The binder covers a surface of the target, a ParB/Sulfiredoxin domain-containing protein from the Terrabacteria group, that takes in an acidic helix ending in aromatic residues, an aspartate-rich loop and the hydrophobic side of the C-terminal helix.

Target sequence: MNVKRVNNYLDPRFERGILMQHGGYIIDDEFPCKFLIINKHEAIVDYHDYSNIEEIIDEFRFYSRHITIFYDVNNNLLKEYDEVLLDKVKINELQPSQFFVDESKVDAISTWARKEDDFIIPVIKINNEIIILDGHTRLYLANQLGINEIFIYEDSVDDYISYFVQEAKRRGIDSVKALKVLPHASYFEKWLGFCNEYFNQ

Starting binder, a 118-residue nanobody: EVQLVESGGGLVQPGGSLRLSCTASGMTSQIKEMGWYRQAPGNQRELAATITKFGSANYADSVKGRFTISRDKNTVYLQMNSLKPEDTAVYYCHLRGRAFSGLEFNYWGQGTQVTVSS

Predicted starting complex, target first:
Amino acid sequence: MNVKRVNNYLDPRFERGILMQHGGYIIDDEFPCKFLIINKHEAIVDYHDYSNIEEIIDEFRFYSRHITIFYDVNNNLLKEYDEVLLDKVKINELQPSQFFVDESKVDAISTWARKEDDFIIPVIKINNEIIILDGHTRLYLANQLGINEIFIYEDSVDDYISYFVQEAKRRGIDSVKALKVLPHASYFEKWLGFCNEYFNQ
Amino acid sequence: EVQLVESGGGLVQPGGSLRLSCTASGMTSQIKEMGWYRQAPGNQRELAATITKFGSANYADSVKGRFTISRDKNTVYLQMNSLKPEDTAVYYCHLRGRAFSGLEFNYWGQGTQVTVSS
Repeated sequence: MNVKRVNNYLDPRFERGILMQHGGYIIDDEFPCKFLIINKHEAIVDYHDYSNIEEIIDEFRFYSRHITIFYDVNNNLLKEYDEVLLDKVKINELQPSQFFVDESKVDAISTWARKEDDFIIPVIKINNEIIILDGHTRLYLANQLGINEIFIYEDSVDDYISYFVQEAKRRGIDSVKALKVLPHASYFEKWLGFCNEYFNQ
Repeated sequence: EVQLVESGGGLVQPGGSLRLSCTASGMTSQIKEMGWYRQAPGNQRELAATITKFGSANYADSVKGRFTISRDKNTVYLQMNSLKPEDTAVYYCHLRGRAFSGLEFNYWGQGTQVTVSS
């Protein structure tokens, strides 16, 4: 089974709110599956009946591990996971693990994300640092909106994160404010190029 | 650094059995799929067997019913029974995973030789 997240915020197969929460998926290049986040821990899943829903939920939870309770469109419980605790922290306490922010993604997300509950960020705590695992674009937007506190949850990550943090610090990226905004083409070339070089060596 | 360490290859007579193992080191999370690909001299590398995080196995038609893949966290095993001369190849461990950057990564082992000869 092939499970692909839809990253195009303008995909006509999905409502804008679904895409902005990264809840749009295509199964076997054909069947849409939609995750509607209804609060900090729960989502409704609209899926095709023959799909292995647990595998699709696992793909969604890679980026949204704090969502632990899943219902179908008829409000029947599909899956429940162990509790994930949220903490509220100041954005200036966070250490990036990336260098760049895509200007086009900031613009797209800014039409939707408006308050601190829209910013729930996976982190890992190493020594006295809280390292951002994902959501650098959202955090950049939150800072621009004057939102000083957001929610975090701890997640796990492989060894590459230490190298990425070291490289961020070498580049002077020691806070969310230090992230470099790039036009989409430059972001694609520089950031995704860096990641591809590291992972496909 | 992710490293894949294979073992269990060797020389065996037709009808014999071998068990391959592969352990991913330096990896703590987000392995989606592990498996085995094989390459005979002069041929392209081809799928033998894969297994997902959920235990869903996929086999090449040429090995179905003879090979069994299993997984225990970061270690994948390939039980190869009823071996035939056409199973002679270098068998490569493969790992597919996901990074938070939104990329999938693929790692390959160095390969282990399996030779089936009468």

All structures and outcomes here come from computational prediction, and none has been tested in an experiment. Residues are numbered sequentially along each chain, not by an antibody scheme.

At the start, the binder's CDR1 meets target Asp158, CDR2 lies against target Glu54, Glu55 and Asp58, and CDR3 reaches from target Glu59 and Phe62 across to Cys195 and Phe199. Each candidate is built on, and compared with, the best design so far, called the baseline.

## Candidate 1: positions 100 and 101

p.Phe100Trp/p.Ser101Thr ranks about level with the baseline and is not kept. The larger ring retains target Leu133, Asp134 and Val157, leaves Phe62 and reaches Tyr63, Pro122 and Asp155. Trp100 also hydrogen-bonds to the target's Ser156 backbone and, through its own backbone, to Tyr160, while Thr101 rests on target Cys195. These extra contacts bring no net predicted gain.

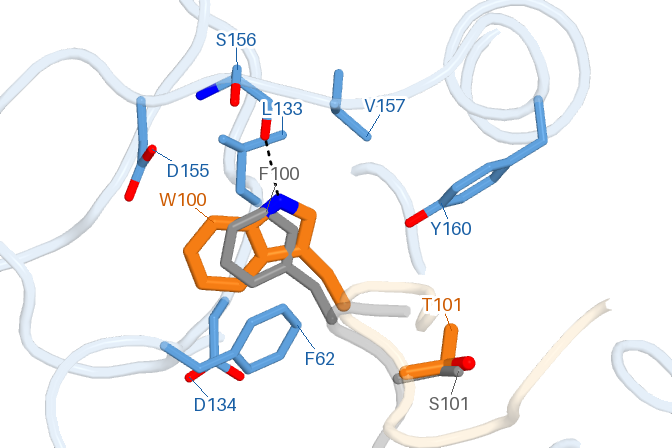
p.Phe100Trp/p.Ser101Thr, with old side chains in gray, new ones in orange and target residues, including Phe62, Leu133 and Asp155, in blue. Here and below, any dashes link polar atoms that lie close in one sampled model; the text goes by what most predictions agree on, which may be fewer bonds.

## Candidate 2: positions 29 and 32

p.Ser29Asn/p.Lys32Arg makes little difference, so the baseline stays. Asn29 exchanges serine's hydrogen bonds to target Asp158 for one to Ser156. Arg32 spreads its charge over target Asp58 and Glu59, where lysine pairs with Glu59 alone. The loss and gain may offset each other.

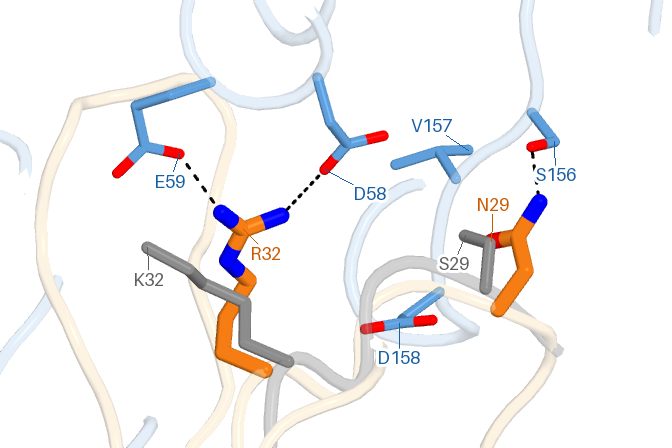
p.Ser29Asn/p.Lys32Arg with target Asp58, Glu59, Ser156 and Asp158.

## Candidate 3: positions 26 and 98

p.Gly26Ser/p.Arg98Tyr ranks worse. Binder Arg98 forms a salt bridge with target Glu59 and lies against Phe62, whereas the neutral tyrosine only grazes them. Position 26 hardly meets the target in either form, making the lost charge pair the likelier cause.

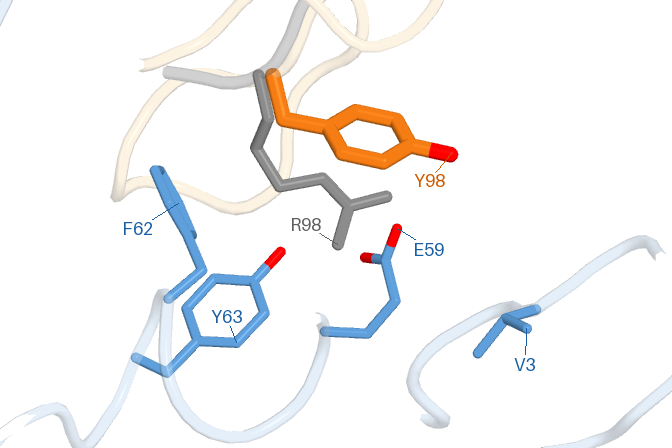
p.Arg98Tyr with target Val3, Glu59, Phe62 and Tyr63.

## Candidate 4: positions 26, 29 and 103

p.Gly26Ser/p.Ser29Tyr/p.Leu103Thr is predicted to impair binding. In the baseline, Ser29 hydrogen-bonds to target Asp158 and Leu103 makes a nonpolar contact with target Cys195. The candidate cannot be placed reliably on the target, so its contacts cannot show which substitution is responsible.

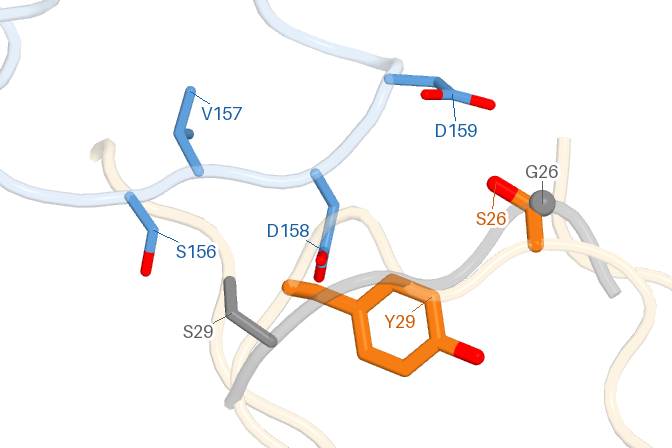
p.Gly26Ser/p.Ser29Tyr laid onto the baseline pose, beside target Ser156 to Asp159.

## Candidate 5: positions 30 and 98

With p.Gln30Ile/p.Arg98Tyr, the design ranks far worse. Both original residues lean on target Phe62, and the arginine also pairs with Glu59. No dependable pose emerges for the candidate, though disturbing two contacts with one ring while removing a salt bridge plausibly explains the drop.

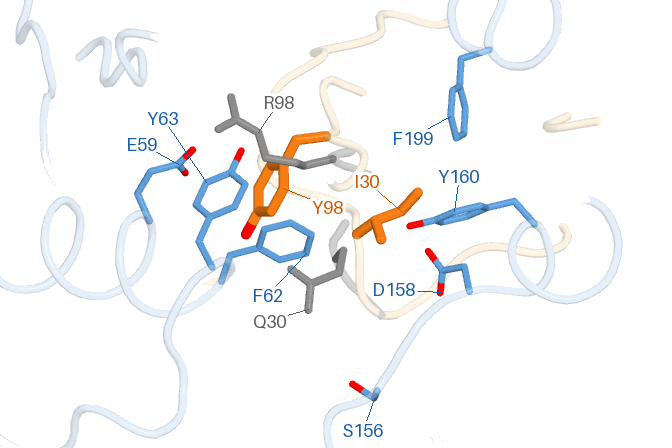
p.Gln30Ile/p.Arg98Tyr with target Glu59, Phe62, Tyr63 and Asp158.

## Candidate 6: positions 54, 101 and 105

p.Phe54Tyr/p.Ser101Arg/p.Phe105Tyr leaves the ranking essentially unchanged and is set aside. Unlike the loosely engaged serine, Arg101 forms a salt bridge with target Asp134 and touches Tyr63. However, binder Phe100 loses target Phe62 and Leu133, and binder Lys53 loses its bridge to Asp58, which may cancel the benefit. Tyr54 keeps target Glu55 and Asp58 but not Glu54, and Tyr105 stays on target Phe199.

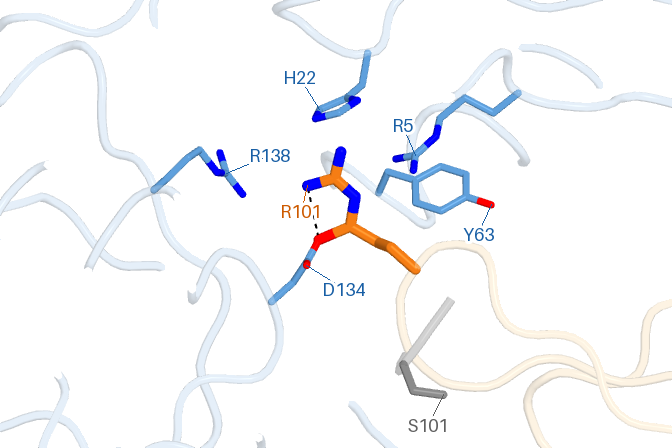
p.Ser101Arg near target Tyr63 and Asp134, with the old binder laid onto the new pose.

## Candidate 7: positions 105 and 107

p.Phe105Ile/p.Tyr107His ranks about the same, and the baseline stands. Ile105 holds the ring's contact with target Phe199 and adds Tyr160, suggesting that an aliphatic side chain can serve here. Tyr107 only brushes target Phe199, and histidine finds no lasting partner.

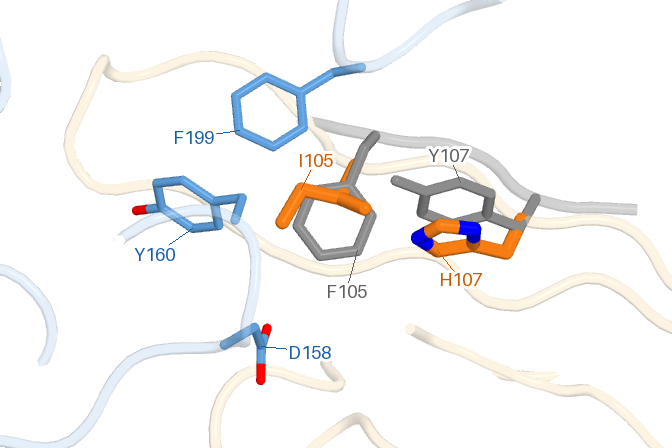
p.Phe105Ile/p.Tyr107His with target Asp158, Tyr160 and Phe199.

## Candidate 8: positions 28, 100 and 105

p.Thr28Trp/p.Phe100Val/p.Phe105Glu roughly ties with the baseline and is not adopted. The binder takes a different pose. Position 28 trades its backbone hydrogen bond to target Asp158 for packing against Asp159, Tyr160, Tyr198 and Phe199. Val100 leaves the target's Phe62 and Leu133 for Tyr160, Phe164, Trp191 and Phe199, while Glu105 comes away from Phe199. Because the whole arrangement shifts, the tie says little about these substitutions in the original pose.

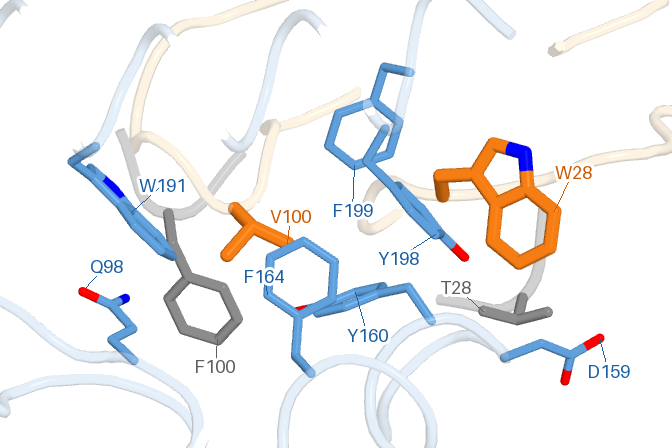
p.Thr28Trp/p.Phe100Val near target Tyr160, Trp191 and Phe199, with the old binder laid onto the new pose.

## Candidate 9: positions 30, 100 and 105

p.Gln30Ser/p.Phe100Lys/p.Phe105Tyr ranks far better and becomes the baseline. Like phenylalanine, Lys100 lies against target Phe62 and Leu133, but it adds a salt bridge to Asp155 and a hydrogen bond to the Phe62 backbone. A hydrocarbon stem with a charged tip appears to suit this partly greasy, partly acidic site. Position 30 leaves target Phe62 to bond with Asp158 through both backbone and hydroxyl, and Tyr105 remains on target Phe199. The new polar contacts probably drive the gain, but no substitution is isolated.

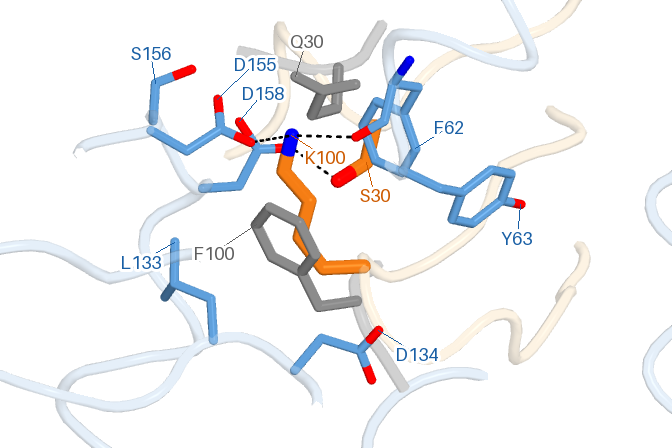
p.Gln30Ser/p.Phe100Lys with target Phe62, Leu133, Asp155 and Asp158.

## Candidate 10: positions 27 and 98

Predicted binding weakens with p.Met27Trp/p.Arg98His. His98 preserves packing against target Phe62 and Tyr63 and hydrogen-bonds to the latter, but lacks arginine's salt bridge to Glu59. Binder Lys53 switches from target Asp58 to Glu59, apparently without making up the loss. Position 27 remains marginal to the interface.

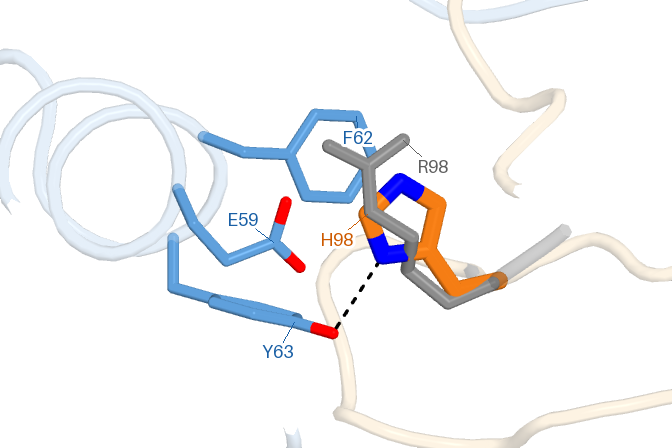
p.Arg98His with target Glu59, Phe62 and Tyr63.

## Candidate 11: positions 28 and 99

p.Thr28Gly/p.Ala99Leu is predicted to improve binding, and both substitutions are carried forward. Alanine scarcely reaches the target, whereas Leu99 settles against target Tyr160 and Phe199. Gly28 gives up threonine's side-chain hydrogen bond to target Asp158 but keeps the backbone one. Better coverage of the two aromatic rings is the likely benefit, although glycine may contribute.

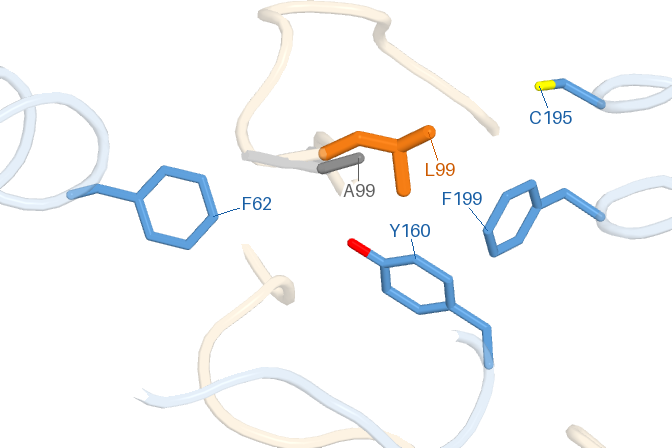
p.Ala99Leu with target Phe62, Tyr160, Cys195 and Phe199.

## Candidate 12: positions 32, 100 and 103

p.Lys32Arg/p.Lys100Arg/p.Leu103Lys ranks far worse. The arginines keep the salt bridges to target Glu59 and Asp155, but Arg32 loses the hydrogen bond to the target's Val3 backbone, and Arg100 moves off target Phe62 toward Ser156, Val157 and Tyr160. Lys103 brings a charge to a hydrophobic patch, retaining target Leu192 but not Cys195. Any of the three could be costly.

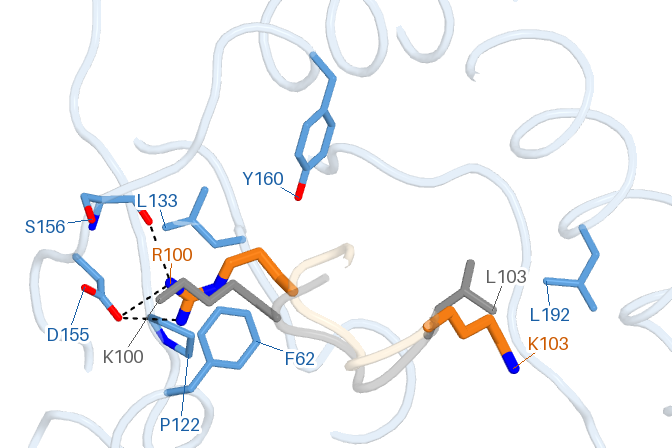
p.Lys100Arg/p.Leu103Lys with target Phe62, Asp155 and Leu192.

## Candidate 13: positions 101, 105 and 106

p.Ser101Gly/p.Tyr105Ala/p.Asn106Arg is predicted to impair binding severely. The contacts do not readily explain this: Gly101 keeps the backbone bond to target Arg5 and adds one to Asp134, Ala105 still touches target Phe199, and position 106 stays peripheral. Alanine may bury too little surface compared with tyrosine, or glycine may loosen the loop.

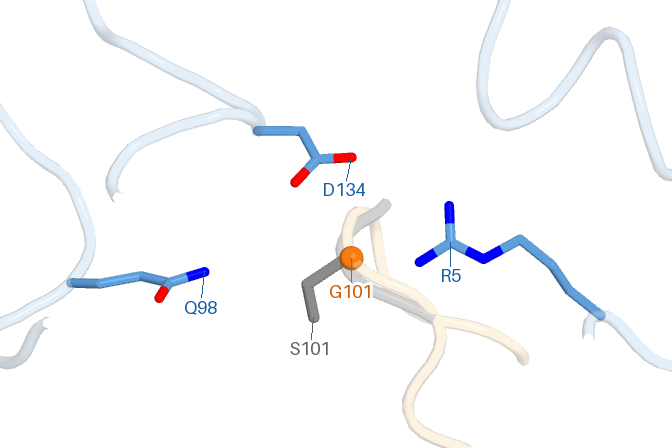
p.Ser101Gly with target Arg5, Gln98 and Asp134.

## Candidate 14: positions 99 and 104

The ranking hardly moves with p.Leu99Thr/p.Glu104Gln, which is not retained. Thr99 reaches target Tyr160 and Phe199 as leucine does. Gln104 loses glutamate's salt bridge to target Lys4, so that pair is either of modest value or offset by gains such as the backbone bond from binder Asn106 to target Gln201.

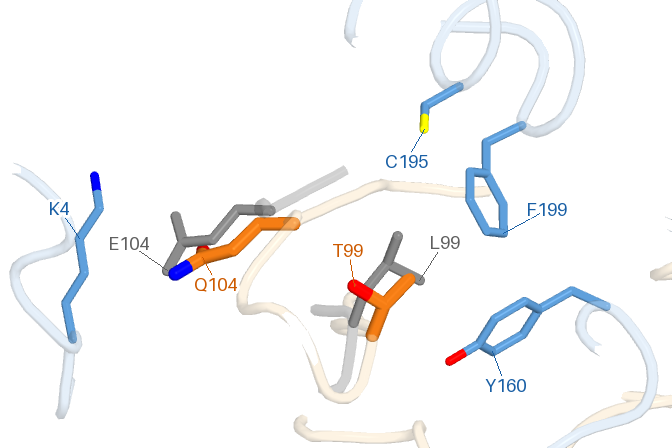
p.Leu99Thr/p.Glu104Gln with target Lys4, Tyr160 and Phe199.

## Candidate 15: positions 29 and 101

p.Ser29Tyr/p.Ser101Thr ranks better, giving a new baseline. Tyr29 sacrifices serine's side-chain bond to target Asp158, keeps the backbone bond and lays its ring along Ser156, Val157 and Asp158. Thr101 preserves the backbone bond to target Arg5, and binder Thr52 gains a hydrogen bond to target Glu55. The ring's packing is a plausible cause, yet both substitutions appear without benefit in other combinations (candidates 1 and 4), so context seems to matter.

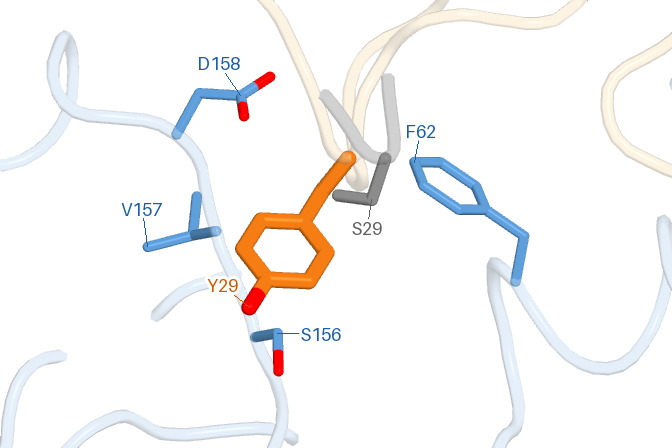
p.Ser29Tyr with target Phe62, Ser156, Val157 and Asp158.

## Candidate 16: positions 54 and 101

p.Phe54Arg/p.Thr101Gln ranks on a par with the baseline and does not replace it. Phenylalanine lies across target Glu54, Glu55 and Asp58. Arginine forms salt bridges with Glu54 and Asp58 but also approaches target Lys79, whose like charge may erode the gain. Gln101 keeps the backbone bond to target Arg5.

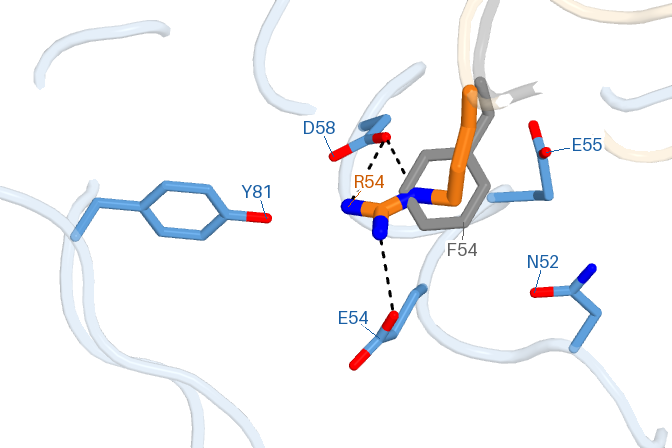
p.Phe54Arg with target Glu54, Glu55 and Asp58.

## Candidate 17: positions 56, 98 and 103

The design ranks worse with p.Ser56Asn/p.Arg98Phe/p.Leu103Phe. Asn56 maintains the hydrogen bond to target Glu55, and Phe103 extends leucine's contacts to target Asn196 and Phe199. Phe98, however, cannot pair with target Glu59 and only skims Phe62 and Tyr63, which probably outweighs the added packing.

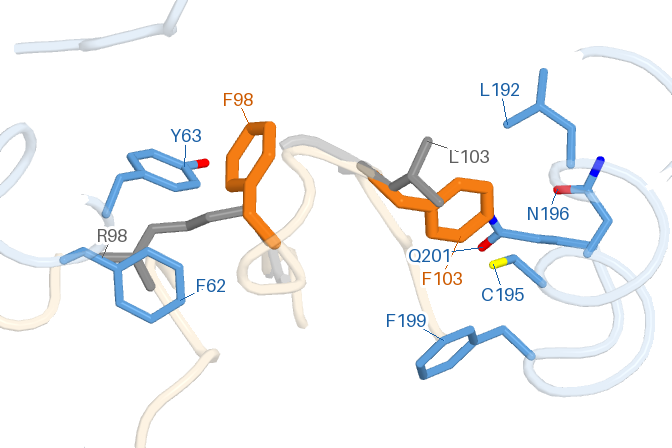
p.Arg98Phe/p.Leu103Phe with target Phe62, Tyr63, Leu192 and Phe199.

## Candidate 18: positions 29 and 98

p.Tyr29Trp/p.Arg98Pro ranks far worse. Trp29 keeps most of tyrosine's contacts and adds target Phe62. Pro98 still touches Phe62 but loses target Glu59 and Tyr63, and its ring restricts the CDR3 backbone, making it the more likely cause.

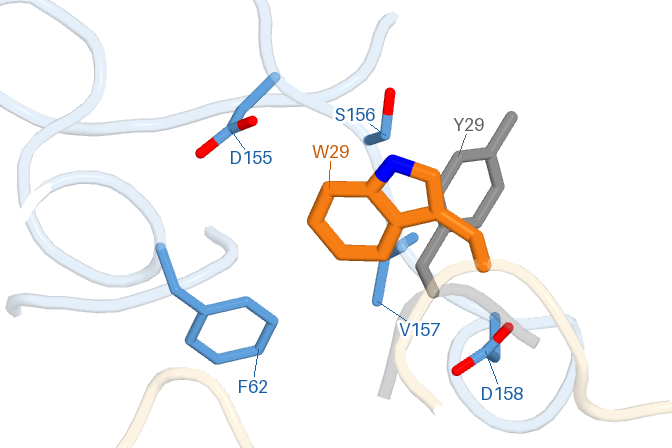
p.Tyr29Trp with target Phe62, Ser156, Val157 and Asp158.

## The resulting design

Candidate 15 is the best overall, ranking far better than the start with a confidently predicted interface. It carries p.Thr28Gly/p.Ser29Tyr/p.Gln30Ser/p.Ala99Leu/p.Phe100Lys/p.Ser101Thr/p.Phe105Tyr.

Final sequence: EVQLVESGGGLVQPGGSLRLSCTASGMGYSIKEMGWYRQAPGNQRELAATITKFGSANYADSVKGRFTISRDKNTVYLQMNSLKPEDTAVYYCHLRGRLKTGLEYNYWGQGTQVTVSS

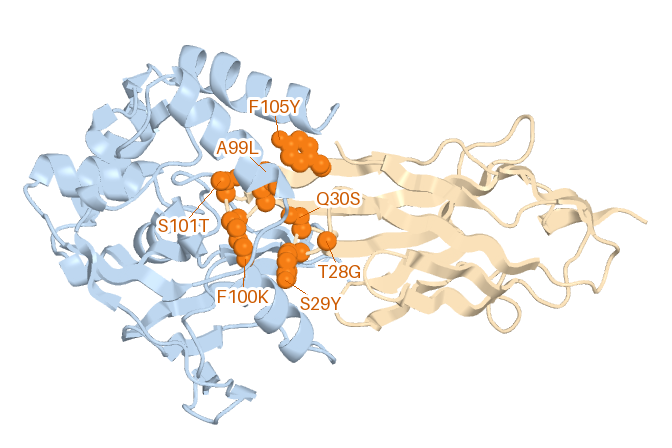
The final complex, with the target in pale blue, the binder in pale orange and side chains that differ from the start as orange spheres.

## What this target wants

The predictions favor a CDR3 with positive charges on long side chains that can also pack against target Phe62: Arg98 for target Glu59, and Lys100 for target Asp155. Beside these, they favor hydrophobic cover, with leucine or threonine at 99 on target Tyr160 and Phe199, leucine at 103 on target Leu192 and Cys195, and an aromatic or bulky aliphatic residue at 105 on target Phe199.

In CDR1, the favored arrangement surrounds target Asp158 with backbone hydrogen bonds from positions 28 to 30, a serine hydroxyl at 30 and a tyrosine ring at 29. Binder position 54 is more forgiving, accepting phenylalanine, tyrosine or arginine against the acidic helix, and position 101, which bonds through its backbone, accommodates serine, threonine or glutamine.

The clearest thing to avoid is replacing Arg98, since every candidate that does so ranks worse or far worse. Also disfavored are the combination of arginine at 32 and 100 with lysine at 103, and that of glycine at 101, alanine at 105 and arginine at 106. Because substitutions always come in groups, each single-position preference remains an inference.